The starting design was an 84-residue minibinder that laid two helices against a Methyltransf_FA domain-containing protein from Macrostomum lignano.

Target sequence: MGCSPSRNVSQYIEVIASKSPDYLCRSTEVKHSVGVLFDVKGFSDAVISLCGPQEMVDYEATIGAFGNSRCLLRSTLDPEVVAHSNTPSLLNQTDYRQMWLTWRQCQLCLGDGPRAGLSKYELLSLPIAAVQSASGAAEAYRPFCLKVSCPTAGSRVCFRNPRLLFEGDI

Starting binder: DEKKADKLNLSFQDFEFDVNYFILQIENIIQAIKESGASEEKKEKAVKALKEIKKTIVKKLKELREIVLKLIKKAREKEKKEEQ

The two are predicted to dock like this:
């Protein structure tokens, strides 16, 4: 006997990203996580945002930027900190592609395929600044929530089946 | 009705994305100038001007972000008190 059929926790979560950001993962889900594995499809500018406690963007990954030709990682905390990788035709409008994003060991890493954190499938990385606690001690950065968007007019992207990753998973 | 803090956050996120995209376009223009057939003197002058514009935009965006963050915090604290 289980409660699974009556629970509103979907095993197949699809989020259609538009210009207005929507939650990929809420704060209760993100706690203690170090990454996310997900499926994505679309035309261009699939954006995943790592947000702080006020839900402002701290770090941003853009998949399929510049007409589906590049991936970007950027810090909004320090806009000069940006990474690029050429990825022509990475996104597909019909077929989902499995990808991952990790935020452990002071690095934000975006990668391709089902095995998160494996360096041979890493597309690009960006350093993450340590965060000072109230006592002044340095702590690893942790997002408060994850949001997705597609800021490109006339374009849509879909994210599906986000799976949060924890230190033991990588 | 959306709360004022949420509307401000959404508006700033949209603006911030556009500004960051513009910063990348400045970098693209700098590269195109370096690859052009213009004299080295003209290239150096143009690239220097663009780098100064980029630095100013980056500095102002960081300052604005801090202001917006403080405004969002204050608005959310006020909304919480009014709900009590």
């Amino acid at each position: 006997m289980g409660c699974s059929p009556s629970r509103n926790v979907s095993q197949y979560i699809e989020v259609i990203a538009s210009k207005s950001p929507d939650y990929l993962c809420r704060s209760t889900e993100v706690k203690h996580s170090v990454g996310v594995l997900f499926d994505v499809k679309g035309f261009s500018d699939a954006v995943i945002s790592l947000c702080g406690p006020q839900e402002m963007v701290d770090y941003e990954a853009t998949i399929g930027a510049f007409g589906n030709s590049r991936c970007l990682l950027r810090s909004t905390l320090d806009p000069e900190v940006v990474a690029h990788s050429n990825t022509p035709s990475l996104l597909n409008q019909t077929d989902y592609r499995q990808m991952w994003l990790t935020w452990r060991q002071c690095q934000l890493c975006l990668g391709d395929g089902p095995r998160a954190g494996l360096s041979k499938y890493e597309l690009l990385s960006l350093p993450i600044a340590a965060v000072q606690s109230a006592s002044g001690a340095a702590e690893a950065y942790r997002p408060f929530c994850l949001k997705v968007s597609c800021p490109t007019a006339g374009s849509r992207v879909c994210f599906r089946n986000p799976r949060l990753l924890f230190e033991g998973d990588i | 009705d959306e709360k004022k803090a949420d509307k401000l956050n959404l508006s700033f996120q949209d603006f911030e994305f556009d500004v960051n995209y513009f910063i990348l376009q400045i970098e693209n223009i700098i590269q195109a100038i370096k690859e052009s057939g213009a004299s080295e003197e003209k290239k150096e002058k143009a690239v220097k001007a663009l780098k100064e514009i980029k630095k100013t935009i980056v500095k102002k965006l960081k300052e604005l972000r801090e202001i917006v963050l403080k405004l969002i915090k204050k608005a959310r604290e006020k909304e919480k008190k009014e709900e009590q």

The binder's first helix ran across the target's strands and loops, with Phe17 against target Val47, Glu60 and Pro151, and Leu24 against target Phe66, Leu72 and His84. Both helices met the target's Gln54–Val57 loop, surrounding its Met56 and hydrogen bonding to its backbone, while the second also reached target Pro79.

All structures and binding outcomes described here were computed, and none was measured. Each variant carried substitutions in the binder and was compared with the incumbent, the best design up to that point.

## Positions 16, 25 and 61

With glutamine in place of Glu16, leucine in place of Gln25 and methionine in place of Leu61, the variant came out ahead in the prediction and became the incumbent. Gln16 still lay against target Thr76, Leu25 left target Phe66, and Met61 only grazed target Pro79. Binder Arg65 gained a hydrogen bond to target Thr76 and contact with target Leu77. That may have helped, but no single substitution could be credited.

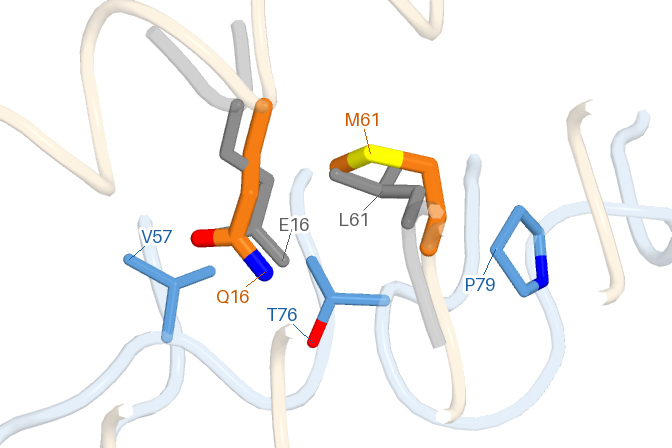
Gln16 and Met61 near target Val57, Thr76 and Pro79, with old side chains gray, new ones orange and target residues blue. The close-ups each come from a single predicted structure, whose polar contacts are dashed; only those that persist from model to model count as bonds in the text.

## Positions 16, 17 and 76

Tyrosine in place of Gln16, leucine in place of Phe17 and leucine in place of Arg76 brought a large predicted loss. The binder shifted, and Tyr16 hydrogen bonded to target Thr76, while Leu17 traded target Pro151 for Pro21. Leu76 could not reproduce the arginine's hydrogen bonds to target Gln54, and binder Asn9 lost its bond to the target's Glu55 backbone. A looser hold on this loop plausibly contributed.

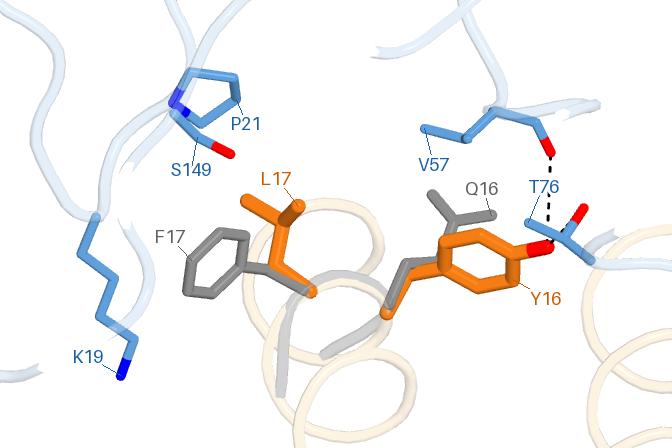
Leu17 and Tyr16 near target Pro21, Val57 and Thr76, with the old binder laid onto the new pose.

## Position 59

Glutamate in place of Lys59 was predicted to be harmless but no improvement, and was not kept. Neither side chain made lasting contact with the target, which probably explained why reversing the charge mattered so little.

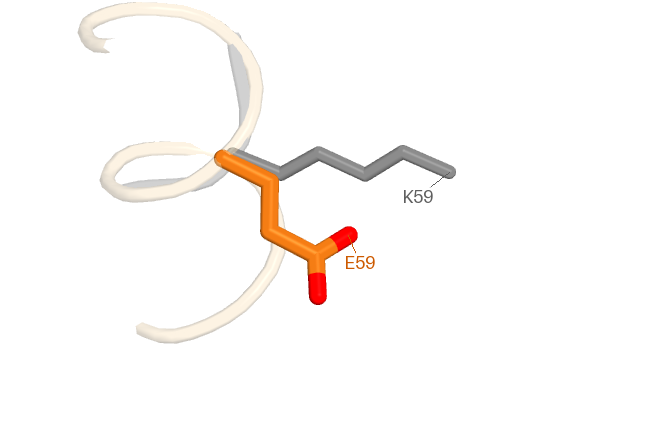
Glutamate in place of Lys59, with no target residue close enough to be drawn.

## Position 72

Methionine in place of Ile72 left the modelled interaction about the same, and the incumbent stood. Both hydrophobic side chains rested on target Gln54 and Met56, although binder Asn9 lost its contact with that methionine.

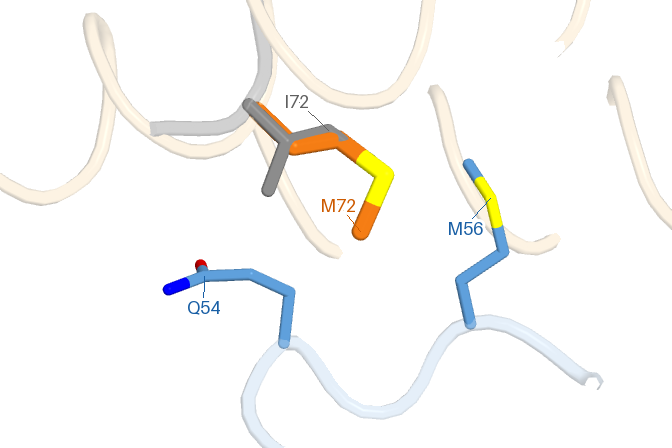
Methionine in place of Ile72, beside target Gln54 and Met56.

## Position 9

The modelled interaction got weaker with methionine in place of Asn9, so the asparagine stayed. Its amide had hydrogen bonded to the target's Glu55 backbone and touched Met56, whereas methionine merely leaned on Glu55. Exposed backbone needs a polar partner, and removing one was the likely cost.

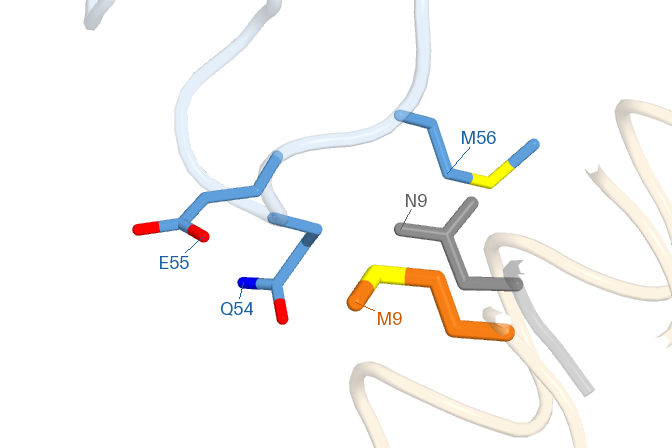
Methionine in place of Asn9, beside target Gln54, Glu55 and Met56.

## Position 24

Serine in place of Leu24 gave a predicted gain and was carried forward. The leucine had lain against target Phe66 and Leu72, while serine kept the former contact and hydrogen bonded to target Arg74. Binder Glu27 also formed a salt bridge with that arginine, and binder Asn28 a hydrogen bond to target Arg70. A small polar residue apparently let its neighbours engage this basic patch.

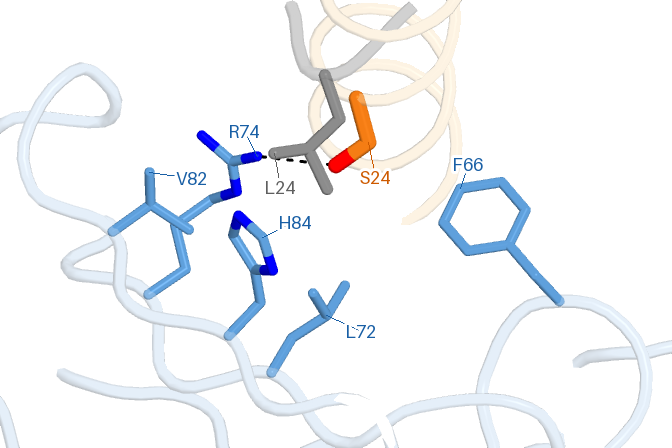
Serine in place of Leu24, among target Phe66, Leu72, Arg74 and His84.

## Position 27

A variant with serine in place of Glu27 fell far behind in the prediction. Short and uncharged, serine lost the salt bridge to target Arg74 and found no other steady partner. Binder Arg65 recovered a hydrogen bond to target Thr76, but this appeared to be poor compensation for the charge pair.

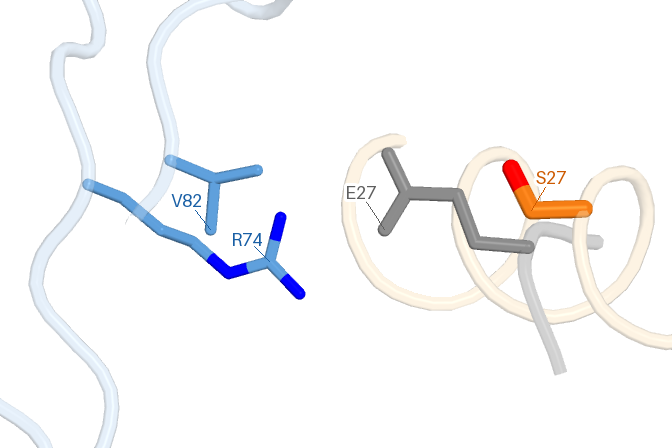
Serine in place of Glu27, near target Arg74 and Val82.

## Positions 9, 13 and 17

Lysine in place of Asn9, histidine in place of Gln13 and leucine in place of Phe17 were together predicted to be harmful. Lys9 formed a salt bridge with target Glu55 and His13 touched target Pro21 and Val57, but both gave up hydrogen bonds to the loop backbone. Leu17 kept target Glu60 while losing Val47 and Pro151. Either deficit could have outweighed the new salt bridge.

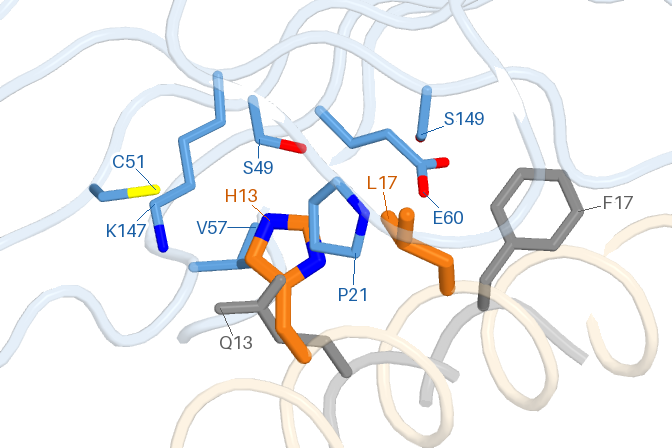
His13 and Leu17 near target Pro21, Val57 and Glu60.

## Positions 14, 58 and 69

Combining tryptophan in place of Asp14, lysine in place of Val58 and phenylalanine in place of Leu69 made the modelled interaction much weaker. Trp14 replaced a salt bridge to target Lys19 with simple packing, Lys58 paired with target Asp78 and Glu80, and Phe69 extended to target Pro53. Meanwhile binder Ser24 lost target Phe66 and Arg74, and binder Phe17 lost target Pro151. Disturbance of the first helix may have cost more than the second gained.

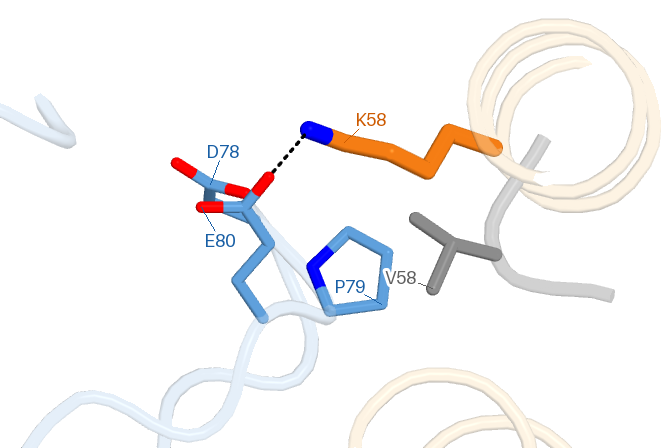
Lysine in place of Val58, beside target Asp78, Pro79 and Glu80.

## Position 13

A large predicted loss followed from leucine in place of Gln13. Leucine still touched target Val57 but could not hydrogen bond to the target's Glu55 backbone, and binder Leu10 slipped off target Pro21. As at position 9, hydrophobic contact seemed unable to replace a bond to the loop.

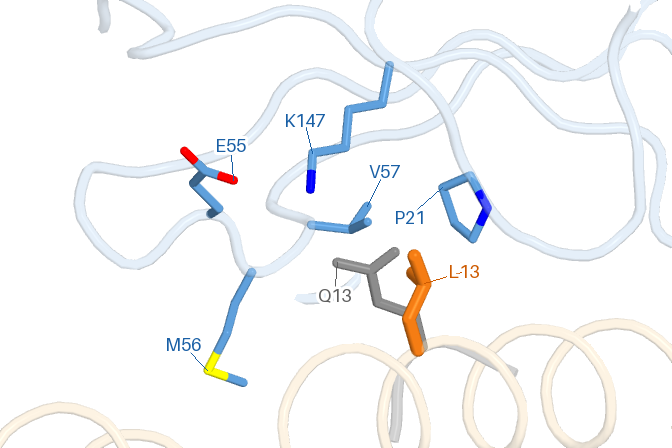
Leucine in place of Gln13, near target Pro21, Glu55 and Val57.

## Position 72 with serine at 24

Methionine in place of Ile72, now in a binder carrying Ser24, came out ahead in the prediction and became the incumbent. The binder repositioned, and the contact at position 72 moved from target Met56 to Gln54. Binder Gln13 left target Val57 and hydrogen bonded to the target's Gln54 backbone and Lys147. Since the same substitution had earlier been neutral, its benefit probably depended on this rearrangement.

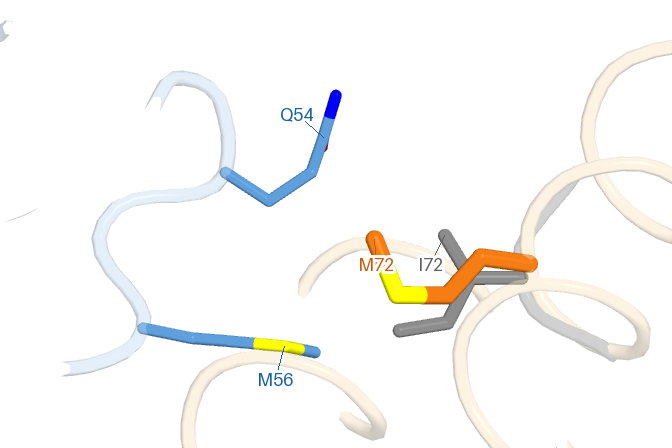
Methionine in place of Ile72 near target Gln54 and Met56, with the old binder laid onto the new pose.

## Position 55

The prediction was essentially unchanged by leucine in place of Lys55, which was not adopted. Both residues rested on target Pro79, suggesting that the lysine's hydrocarbon stem already supplied what this contact needed.

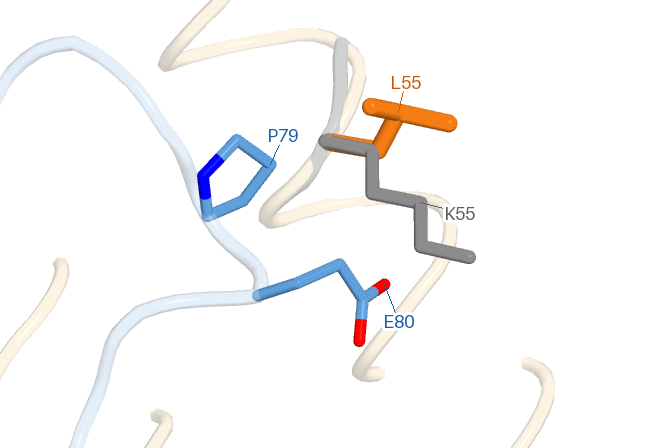
Leucine in place of Lys55, near target Pro79 and Glu80.

## Positions 63, 65 and 69

Glutamine in place of Glu63, glycine in place of Arg65 and methionine in place of Leu69 put the variant far behind in the prediction. Position 63 remained out of contact, and Met69 preserved the packing on target Gln54 and Met56. Glycine, however, abandoned the arginine's contact with target Met56, its hydrogen bond to the Val57 backbone and its salt bridge with target Asp58. Glycine also destabilizes helices, making it the likeliest cause, though it was not tested alone.

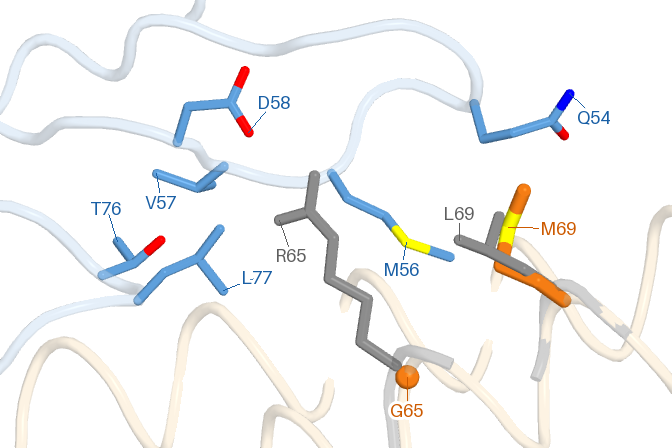
Gly65 and Met69 near target Gln54, Met56, Val57 and Asp58.

## Positions 16, 24 and 58

Isoleucine in place of Gln16, tryptophan in place of Ser24 and aspartate in place of Val58 were predicted to be strongly harmful. Ile16 lost the glutamine's hydrogen bond to the target's Val57 backbone, and bulky Trp24 met target Phe66. The new aspartate paired with target Arg74 but sat near the like charge of target Glu80. The binder moved and its Gln13 lost the target's Gln54 backbone, leaving several possible causes.

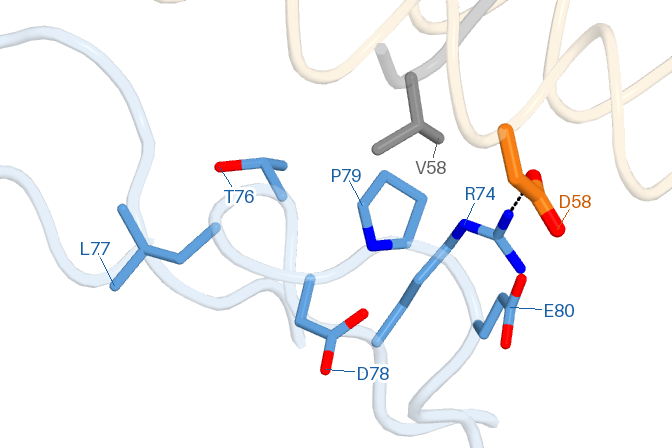
Aspartate in place of Val58, near target Arg74, Pro79 and Glu80.

## Position 17

On its own, leucine in place of Phe17 produced a large predicted loss. The ring had covered target Pro21, Ser49 and Val57, whereas leucine touched only target Glu60. The binder shifted, and its Gln13 lost the bonds to target Gln54 and Lys147. The broad aromatic face apparently helped to seat the helix, consistent with both earlier Leu17 variants.

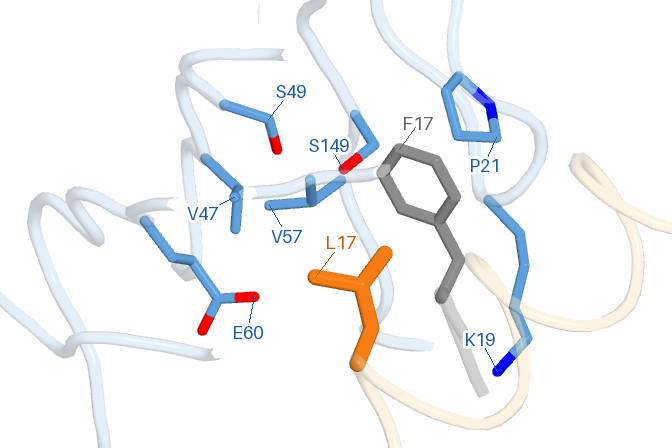
Leucine in place of Phe17, among target Pro21, Ser49, Val57 and Glu60.

## Position 68

Threonine in place of Val68 made no appreciable difference to the prediction and was not retained. Similar in size and branching, it kept the contact with target Met56, so shape may have mattered more here than polarity.

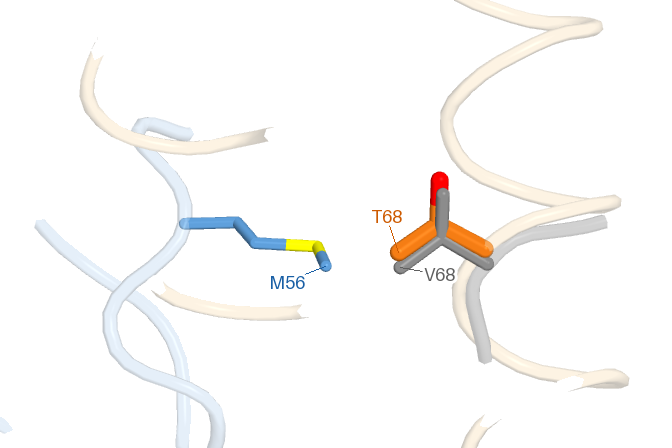
Threonine in place of Val68, beside target Met56.

## The final design

The best design carried Gln16, Ser24, Leu25, Met61 and Met72. It came out far ahead of the start in the prediction, with a confidently modelled interface.

Final binder: DEKKADKLNLSFQDFQFDVNYFISLIENIIQAIKESGASEEKKEKAVKALKEIKKTIVKKMKELREIVLKLMKKAREKEKKEEQ

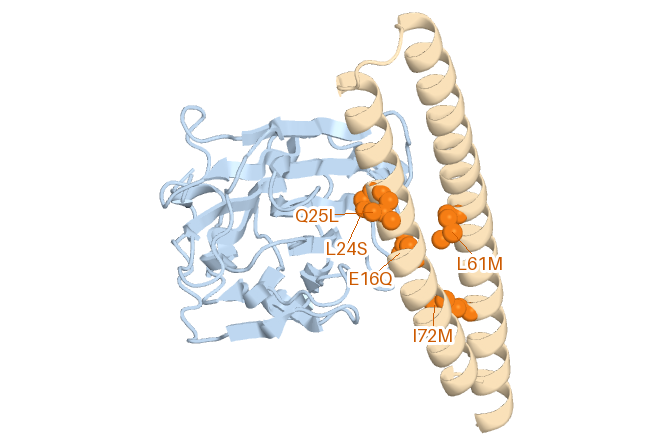
The whole final complex, with the target pale blue, the binder pale orange and side chains that differ from the start as orange spheres.

The predictions favored a binder that met the target's Gln54–Val57 loop with polar side chains. In the final design, Asn9, Gln13, Gln16 and Arg65 bonded to its backbone, Arg76 bonded to target Gln54, and Arg65 also paired with target Asp58. Binder Phe12, Val68, Leu69 and Met72 supplied hydrophobic packing along the same loop, and position 17 did better with an aromatic ring than with leucine.

Farther along, the predictions favored small, polar serine at binder position 24 and glutamate at 27, which paired first with target Arg74 and finally hydrogen bonded to His84. Binder positions 55, 59 and 68 tolerated the changes tried. The clearest things to avoid were hydrophobic replacements for Asn9 or Gln13 and smaller residues in place of Phe17 or Glu27, with removal of Arg65 probably just as unfavorable.